The starting design is a nanobody modelled against a bacterial glycerol operon regulatory protein. Residues are numbered sequentially along each chain, not by an antibody scheme.

Target: MAAKATSSIQVITRVSRLLDTIAAHDEPVSLKTLAHTTSLHPSTAFRILASLIEHGFVERSSTGHYQLGVRLFQLSHCIHHRFDLRHETRPILERPHEPPAGKVSG

Starting binder: QVQLQESGGGLVQPGGSLRLSCAASGSTRPILTMGWYRQDPGKGRELVALIYSGGGPIYAGSVKGRFTISRDNAKNTVYLEMSSLKPEDTAVYYCNAITRIGLYDFEEFWGQGTQVTVSS

Modelled complex:
């Protein structure tokens, strides 16, 4: 293939766009929608998504659609641990699924 | 509700080995990750090792090559094989598990902790 060096950079761009597209939806996203929105051939999107699943960045729902994987949650924990310093004051079990307050200090 | 029970901590000399285990019970949902964190008195809790149900293990740099995490999905149990232990490994070790309860809603569970002391 003629674009070997740019394709390694290009695959990171494609991954980022796929993840952003999945994140923009309120429900798991079909392969068809992902391929269309990111302007990828469905076979290319499928292969990239399969690799993302293998590494935990993407997961399939019960319907076979795509959602963000738990590894992204764990990675964000490492970042928040540095800033949060574990100053949580309420039990986690009673959190009312509201978005976190940006960069929370505690 | 998920309950985590750690075991296997204790006192060991430098260079020694320990095997921690953590059994999860009461889960009505698939457990996505299981892992180990540790904490010194007066410090924050730090990641030691994680294992995803569909992926490979992740280790903190300070333990890579010395610790091995493994998971028995049939028993919902995670193990930490610790070798070449150093005084710096002294800490309370906590088991951690995560389940998915909605599209991007996760529930996190912690064990009570088990003490590992490395001292001559």
């Amino acid at each position: 293939m003629a674009a070997k060096a740019t394709s390694s950079i290009q695959v990171i761009t494609r991954v980022s766009r796929l993840l952003d597209t999945i994140a923009a939806h309120d429900e798991p996203v079909s392969l068809k929608t992902l391929a269309h929105t990111t302007s990828l051939h469905p076979s290319t999107a499928f292969r990239i998504l399969a690799s993302l699943i293998e590494h935990g960045f993407v997961e399939r729902s019960s319907t076979g659609h795509y959602q963000l994987g738990v590894r992204l949650f764990q990675l964000s924990h490492c970042i928040h641990h540095r800033f949060d310093l574990r100053h949580e004051t309420r039990p986690i079990l009673e959190r009312p699924h509201e978005p976190p307050a940006g960069k929370v200090s505690g | 509700q998920v309950q985590l029970q750690e075991s296997g901590g204790g006192l060991v000399q430098p260079g020694g080995s320990l095997r921690l285990s953590c059994a999860a019970s009461g889960s009505t949902r698939p457990i996505l990750t299981m892992g180990w964190y540790r904490q010194d008195p007066g410090k924050g809790r730090e990641l030691v090792a994680l294992i995803y149900s569909g992926g490979g293990p992740i280790y903190a740099g300070s333990v890579k090559g010395r610790f091995t995490i493994s998971r028995d999905n049939a028993k919902n149990t995670v193990y930490l094989e610790m070798s070449s232990l150093k005084p710096e490994d002294t800490a309370v070790y906590y088991c951690n598990a995560i389940t998915r309860i909605g599209l991007y809603d996760f529930e996190e569970f912690w064990g009570q902790g088990t003490q590992v002391t490395v001292s001559s």

The binder's Leu32 and Thr33 (CDR1), Tyr52 (CDR2), and Ile98 and Phe106 (CDR3) gather around Val70, on a target helix that also presents Arg71, Phe73 and Gln74. Further CDR3 residues reach the target's strands at Glu59, Gln67 and Leu68 and its loop around Asp26. All structures here are predictions, and every verdict on binding is computed from them, not measured. Each step alters the incumbent, the best design so far.

## Step 1: positions 32 and 103

Valine goes in place of Leu32, which touches the target's Val70, and arginine in place of Leu103, which lies against its Asp26, Glu27 and Pro28. In which direction does this push predicted binding?

Nowhere much, and the incumbent stays. Val32 still meets Val70, while Arg103 rests on Asp26 and hydrogen-bonds to the backbone of His25 and Asp26. The new bonds may merely offset lost packing.

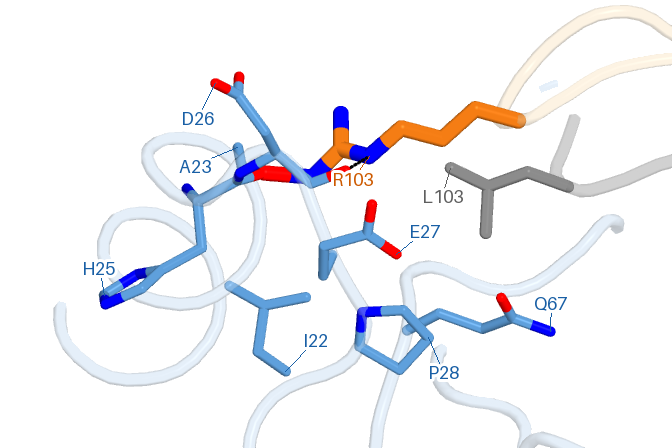
Arginine (orange) in place of Leu103 (gray), with target residues in blue, including His25, Asp26, Glu27 and Pro28. Only one of the repeated predictions is pictured each time, with dashes for its possible hydrogen bonds; the text counts only contacts that most of the models share.

## Step 2: positions 33 and 104

Serine goes in place of Thr33, which contacts the target's Val70, and asparagine in place of CDR3's Tyr104, which lies on Gln67 and Leu68 and bonds to the Leu68 backbone. Where does the variant land relative to the incumbent?

Above it in predicted binding, so both swaps carry forward. Ser33 hydrogen-bonds to Gln74, Asn104 only grazes Leu68, and the binder's Ile58 reaches Arg71. The bond to Gln74 may help, but neither swap can be credited alone.

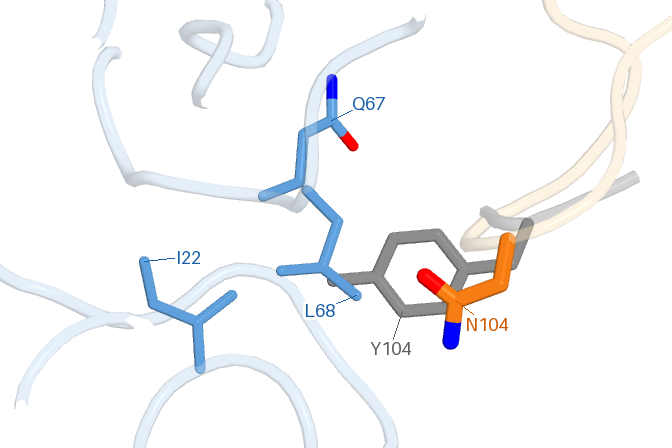
Asparagine in place of Tyr104, near the target's Ile22, Gln67 and Leu68.

## Step 3: positions 32 and 33

Isoleucine goes in place of Leu32, now against the target's Glu59, and arginine in place of Ser33, the partner of Gln74. Is this predicted to strengthen or weaken binding?

To weaken it greatly, and both swaps are dropped. No reliable binding arrangement emerges. A long, charged arginine may not fit where serine does, though the isoleucine could also contribute.

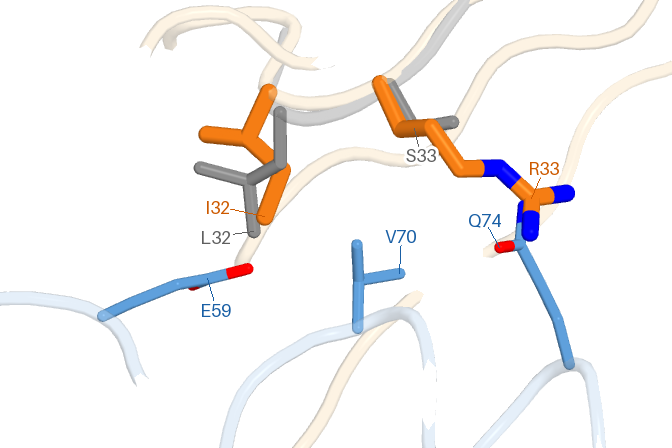
Isoleucine and arginine in place of Leu32 and Ser33, overlaid on the earlier pose near the target's Glu59, Val70 and Gln74.

## Step 4: position 55

Lysine goes in place of CDR2's Gly55, which brushes the target's Ile53 and Glu54. Does it improve predicted recognition?

No; predicted recognition is about the same, and glycine stays. Lys55 leans on Glu54 without forming a salt bridge, probably too peripheral a contact to matter.

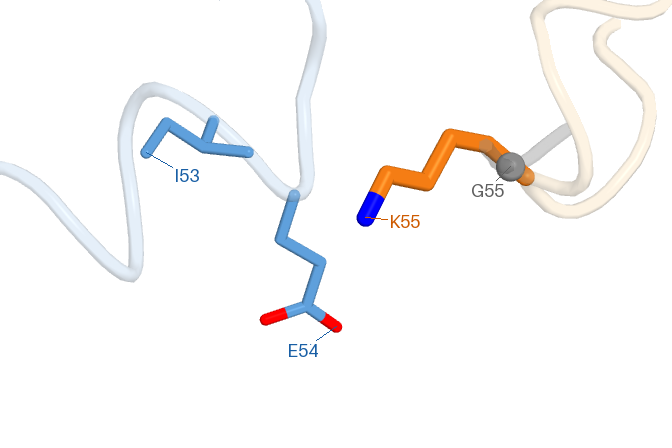
Lysine in place of Gly55 beside the target's Ile53 and Glu54, with the old binder overlaid on the new pose.

## Step 5: position 52

Leucine goes in place of Tyr52, which contacts the target's His55, Gly56, Val70 and Arg71 and hydrogen-bonds to Gln74. True or false: the variant is predicted to bind less well than the incumbent.

False; it is predicted to bind better and takes over. Leu52 only skims Glu54, His55, Gly56 and Val70, while the binder's Leu50 gains contact with Arg71. Removing the ring may let CDR2 settle more comfortably against the helix.

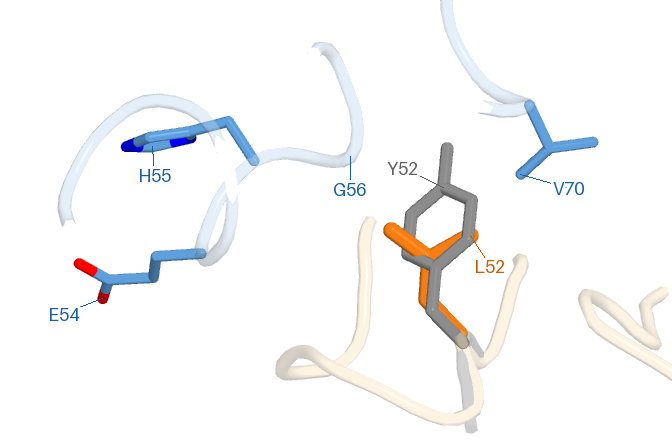
Leucine in place of Tyr52 near the target's Glu54, His55, Gly56 and Val70, with the old binder overlaid on the new pose.

## Step 6: position 102

Arginine goes in place of CDR3's Gly102, which has no lasting contact with the target. Which way does predicted binding move?

Downward, so glycine stays. Arg102 finds no steady partner either, leaving the drop unexplained by contacts. The loop may need glycine's flexibility.

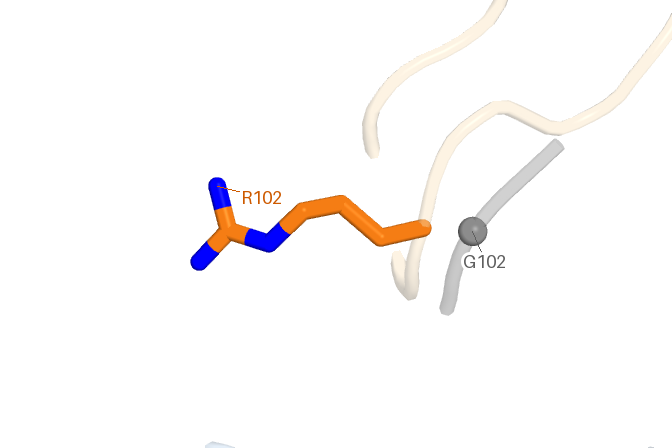
Arginine in place of Gly102, with no target residue near enough to show.

## Step 7: position 101

Valine goes in place of CDR3's Ile101, which does not consistently touch the target. Where does this variant land in predicted binding?

On par with the incumbent, which stays. Valine also remains clear of the target, so losing one carbon probably matters little.

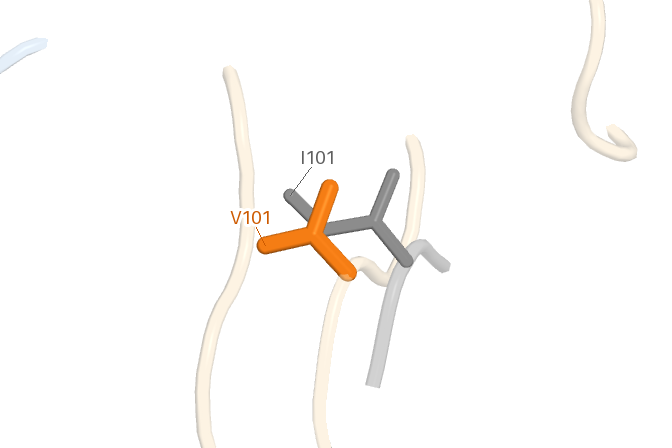
Valine in place of Ile101, with no target residue in range.

## Step 8: position 28

Glutamate goes in place of Thr28, a CDR1 residue off the interface. Is it predicted to strengthen or weaken binding?

Neither; predicted binding holds about level, and threonine stays. The new charge has no regular partner on the target, which likely explains the indifference.

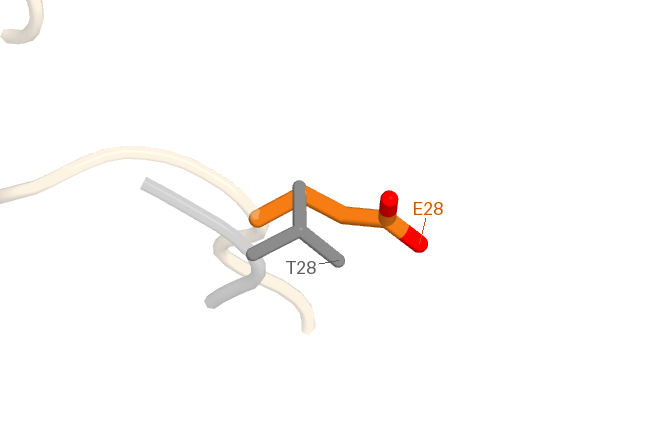
Glutamate in place of Thr28, too far from the target for any of its residues to appear.

## Step 9: position 98

Alanine goes in place of Ile98, which nestles against the target's Val70, Phe73 and Gln74. Does it improve predicted recognition?

No, predicted recognition worsens, and isoleucine stays. Ala98 reaches only Phe73, and the binder shifts, its Leu50 moving from Arg71 to Gln74. A methyl group seems too small to cover this hydrophobic patch.

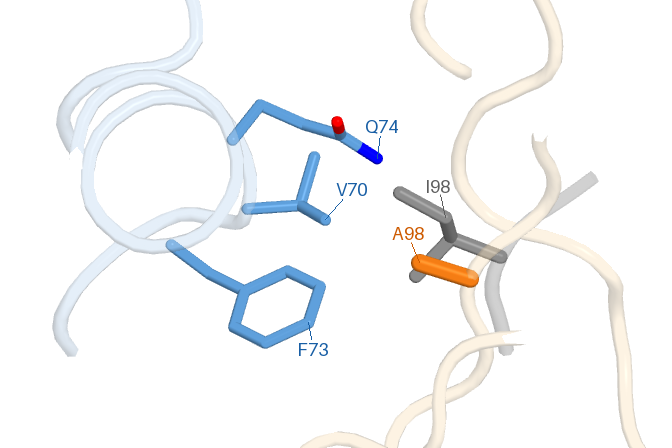
Alanine in place of Ile98, facing the target's Val70, Phe73 and Gln74.

## Step 10: positions 30 and 103

Lysine goes in place of CDR1's Pro30, which is off the interface, and glycine in place of Leu103, which rests on the target's Asp26, Glu27 and Pro28. True or false: predicted binding falls below the incumbent's.

False; predicted binding improves, and both swaps carry forward. Lys30 makes no steady contact, and Gly103 just brushes Asp26, Pro28 and Gln67. The binder repositions: Ser33 presses on Gln74, and framework Tyr37 meets His77 and hydrogen-bonds to it. Its Leu50 and Ile58 leave Arg71, and Ile98 leaves Gln74. Shedding the leucine may permit this seating, though replacing proline could matter too.

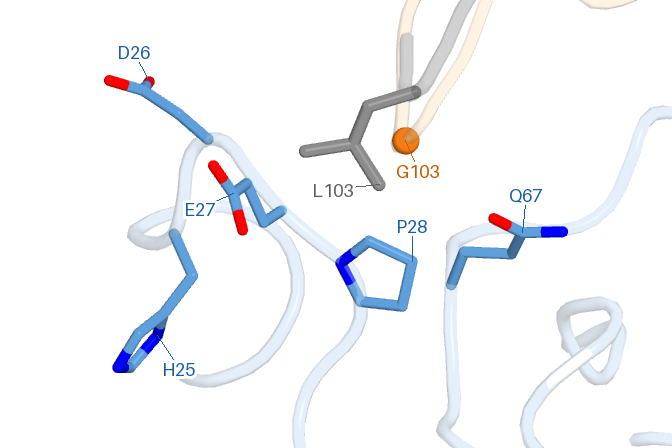
Glycine in place of Leu103, beside the target's Asp26, Glu27, Pro28 and Gln67.

## Step 11: positions 52 and 104

Tyrosine goes in place of Leu52, now against the target's Arg71, Gln74 and Leu75. Phenylalanine goes in place of Asn104, which now touches Leu68 and hydrogen-bonds to the backbone of Ile22, His25 and Leu68. In which direction does this push predicted binding?

Sharply downward, and the incumbent stays. The modelling yields no trustworthy pose. Phenylalanine's side chain cannot make asparagine's hydrogen bonds, and tyrosine may crowd the helix; either could be responsible.

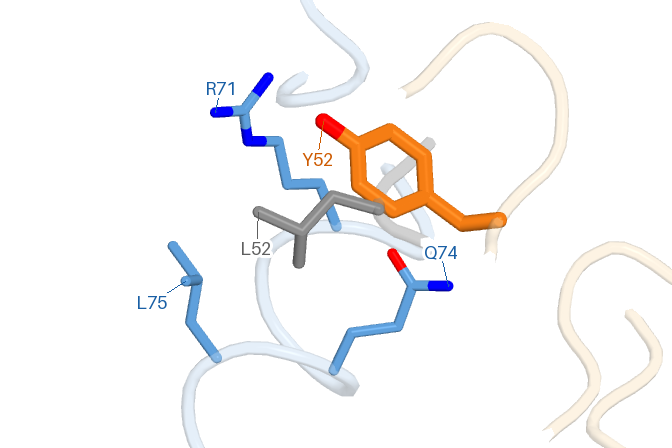
Tyrosine in place of Leu52, overlaid on the earlier pose near the target's Arg71, Gln74 and Leu75.

## Step 12: position 101

Valine goes in place of Ile101 again, in the current design, where the isoleucine still has no steady target contact. Where does predicted binding land?

Level with the incumbent's, and isoleucine stays. Val101 likewise sits off the interface, apparently unaffected by the new seating.

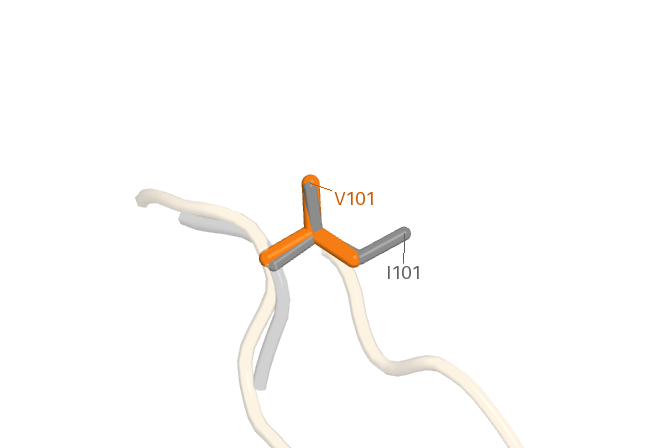
Valine in place of Ile101, with no target residue close enough to draw.

## Step 13: position 50

Tyrosine goes in place of CDR2's Leu50, which lies against the target's Gln74. Is it predicted to strengthen or weaken binding?

To weaken it, so leucine stays. Tyr50 still touches Gln74, but the binder moves. Its Ser33 gains Val70, its Leu47 gains Cys78, and its Tyr37 hydrogen-bonds to Gln74 instead of His77. Meanwhile Ile51 loses its backbone bond to Gln74, and Leu52 loses its packing there. The ring probably pries CDR2 out of position.

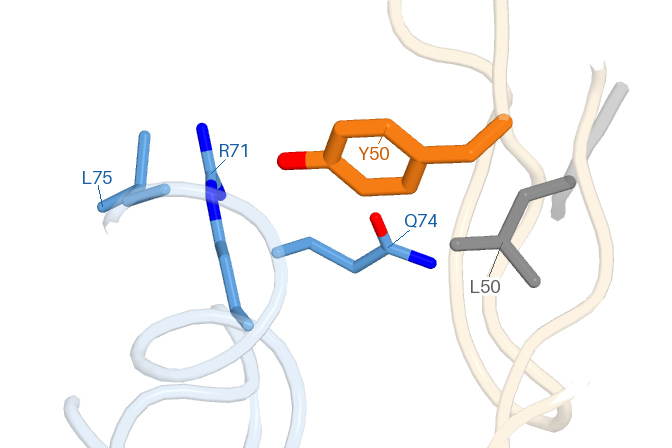
Tyrosine in place of Leu50, near the target's Arg71, Gln74 and Leu75.

## Step 14: positions 52 and 103

Tyrosine goes in place of Leu52, which contacts the target's Arg71, Gln74 and Leu75, and leucine in place of Gly103, which skims Asp26, Pro28 and Gln67. Do these swaps improve predicted recognition?

No, predicted recognition is far worse, and neither is kept. Tyr52 touches Val70, Arg71 and Gln74, bonding to the last, while Leu103 returns to Asp26, Glu27 and Pro28. The binder shifts, regaining the contacts of Ile58 with Arg71 and Ile98 with Gln74, but Tyr37 leaves His77 and Ser33 stops pressing on Gln74. Together, the larger side chains appear to restore an earlier, less favorable seating.

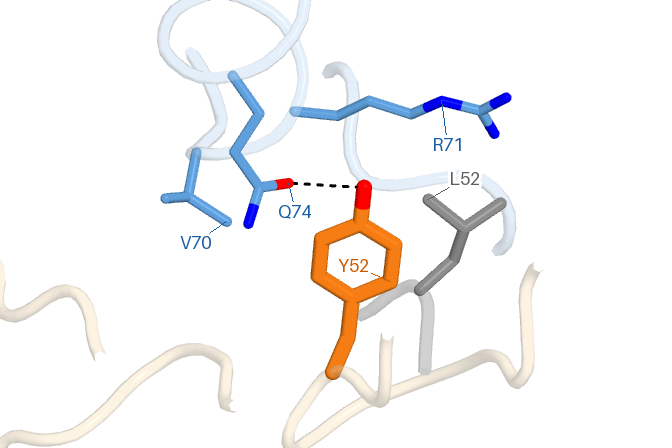
Tyrosine in place of Leu52 near the target's Val70, Arg71 and Gln74, with the old binder overlaid on the new pose.

## Step 15: positions 52 and 98

Tryptophan goes in place of Leu52, seated on the target's Arg71, Gln74 and Leu75, and methionine in place of Ile98, seated on Val70 and Phe73. True or false: the variant is predicted to bind less well than the incumbent.

True, by a wide margin, and it is set aside. No dependable pose is found. Crowding by tryptophan would fit the tyrosine results at this position, but methionine's share is unknown.

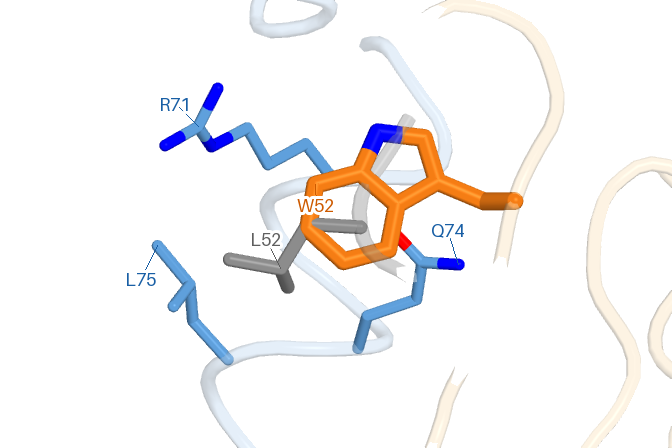
Tryptophan in place of Leu52, overlaid on the earlier pose beside the target's Arg71, Gln74 and Leu75.

## Step 16: position 100

Lysine goes in place of CDR3's Arg100, which forms a salt bridge with the target's Glu59, lies along Gln67 and hydrogen-bonds to the Leu68 backbone. Which way does predicted binding move?

Steeply downward, so arginine stays. The pose shifts, yet Lys100 keeps all three interactions, so contacts alone do not explain the loss. Arginine's broad, flat guanidinium group may fix their geometry better than lysine's single amine.

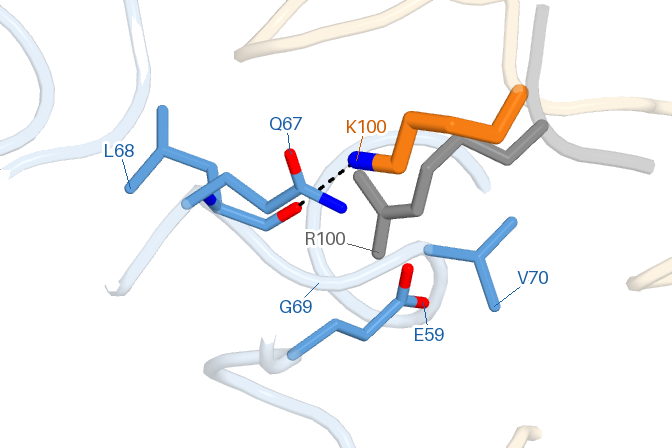
Lysine in place of Arg100, among the target's Glu59, Gln67 and Leu68.

## Step 17: position 104

Glycine goes in place of Asn104, which touches the target's Leu68 and bonds to the backbone of Ile22, His25 and Leu68. Where does the variant land in predicted binding?

Far below the incumbent, which stays. No convincing pose remains. This lone swap suggests that asparagine's amide anchors CDR3 to the target's backbone, though glycine may also loosen the loop.

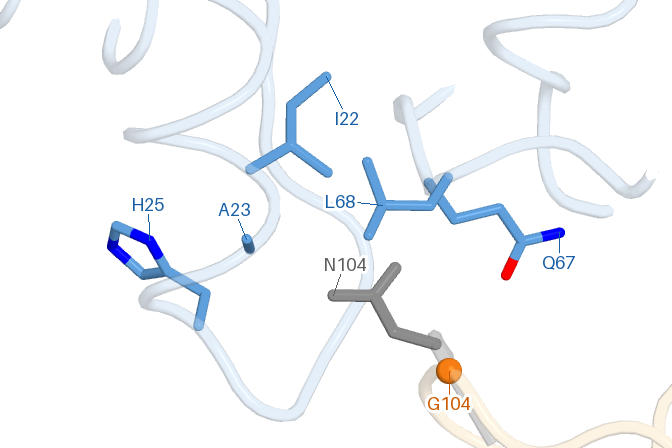
Glycine in place of Asn104, near the target's Ile22, His25 and Leu68.

## Step 18: positions 33 and 54

Threonine goes in place of Ser33, which touches and hydrogen-bonds to the target's Gln74, and serine in place of CDR2's Gly54, whose backbone bonds to Arg71. Is this predicted to strengthen or weaken binding?

To weaken it greatly, and both swaps are dropped. Thr33 contacts Val70 and Gln74 without the hydrogen bond, and Ser54 trades Arg71 for a glancing touch on the target's Ile53 and Glu54. As the binder shifts, its Leu52 leaves Leu75 and its Ser53 leaves Arg71. Slight extra bulk at either position may upset a close fit.

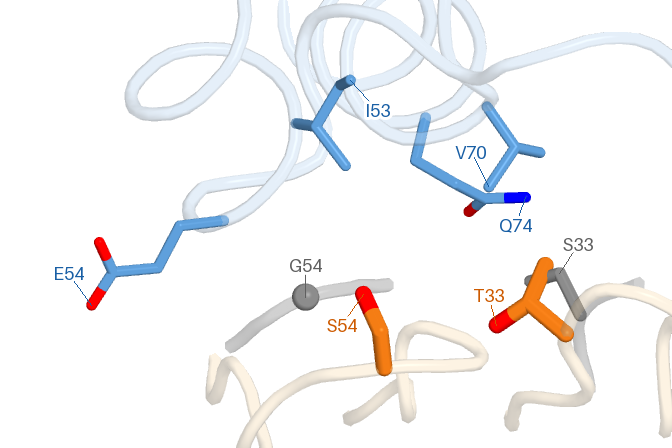
Threonine and serine in place of Ser33 and Gly54 near the target's Ile53, Glu54, Val70 and Gln74, with the old binder overlaid on the new pose.

## The resulting design

The best design overall comes from step 10 and carries Lys30, Ser33, Leu52, Gly103 and Asn104. It is predicted to bind far better than the start, with a confidently modelled interface.

Final binder: QVQLQESGGGLVQPGGSLRLSCAASGSTRKILSMGWYRQDPGKGRELVALILSGGGPIYAGSVKGRFTISRDNAKNTVYLEMSSLKPEDTAVYYCNAITRIGGNDFEEFWGQGTQVTVSS

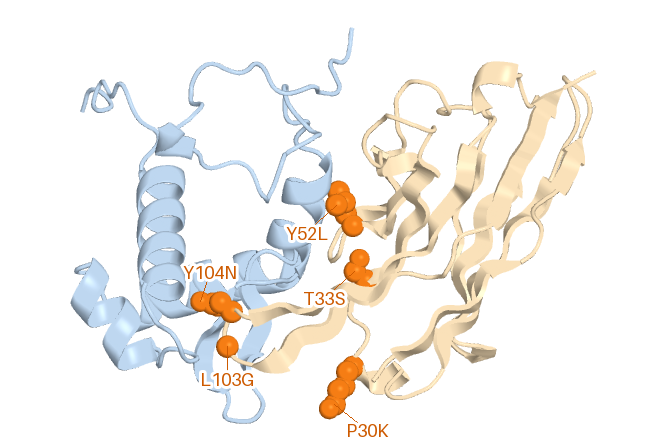
The whole final complex, with the target pale blue, the binder pale orange and side chains that differ from the start as orange spheres.

## What this target wants

The predictions favor hydrophobic cover for the target's Val70 and Phe73, supplied by the binder's Ile98 and Phe106, with Leu32 also on Val70. Along the same helix they favor a close fit: leucines at binder positions 50 and 52, a small Ser33 bonding to Gln74, and the backbone of Ile51, Ser53 and Gly54 bonding to Gln74 or Arg71. The binder's Tyr37 and Glu108 add hydrogen bonds to His77.

In CDR3, they favor two polar anchors: Arg100 for the target's Glu59 and Leu68 backbone, and Asn104 for the backbone of Ile22, His25 and Leu68. Between these, the preferred design has glycines at 102 and 103.

They argue against aromatic rings at binder positions 50 and 52, alanine at 98, lysine at 100, arginine at 102 and glycine at 104. Larger residues at 33 and 54 are suspect too, though tested only in paired swaps. The swaps tried at 28, 55 and 101 make little predicted difference.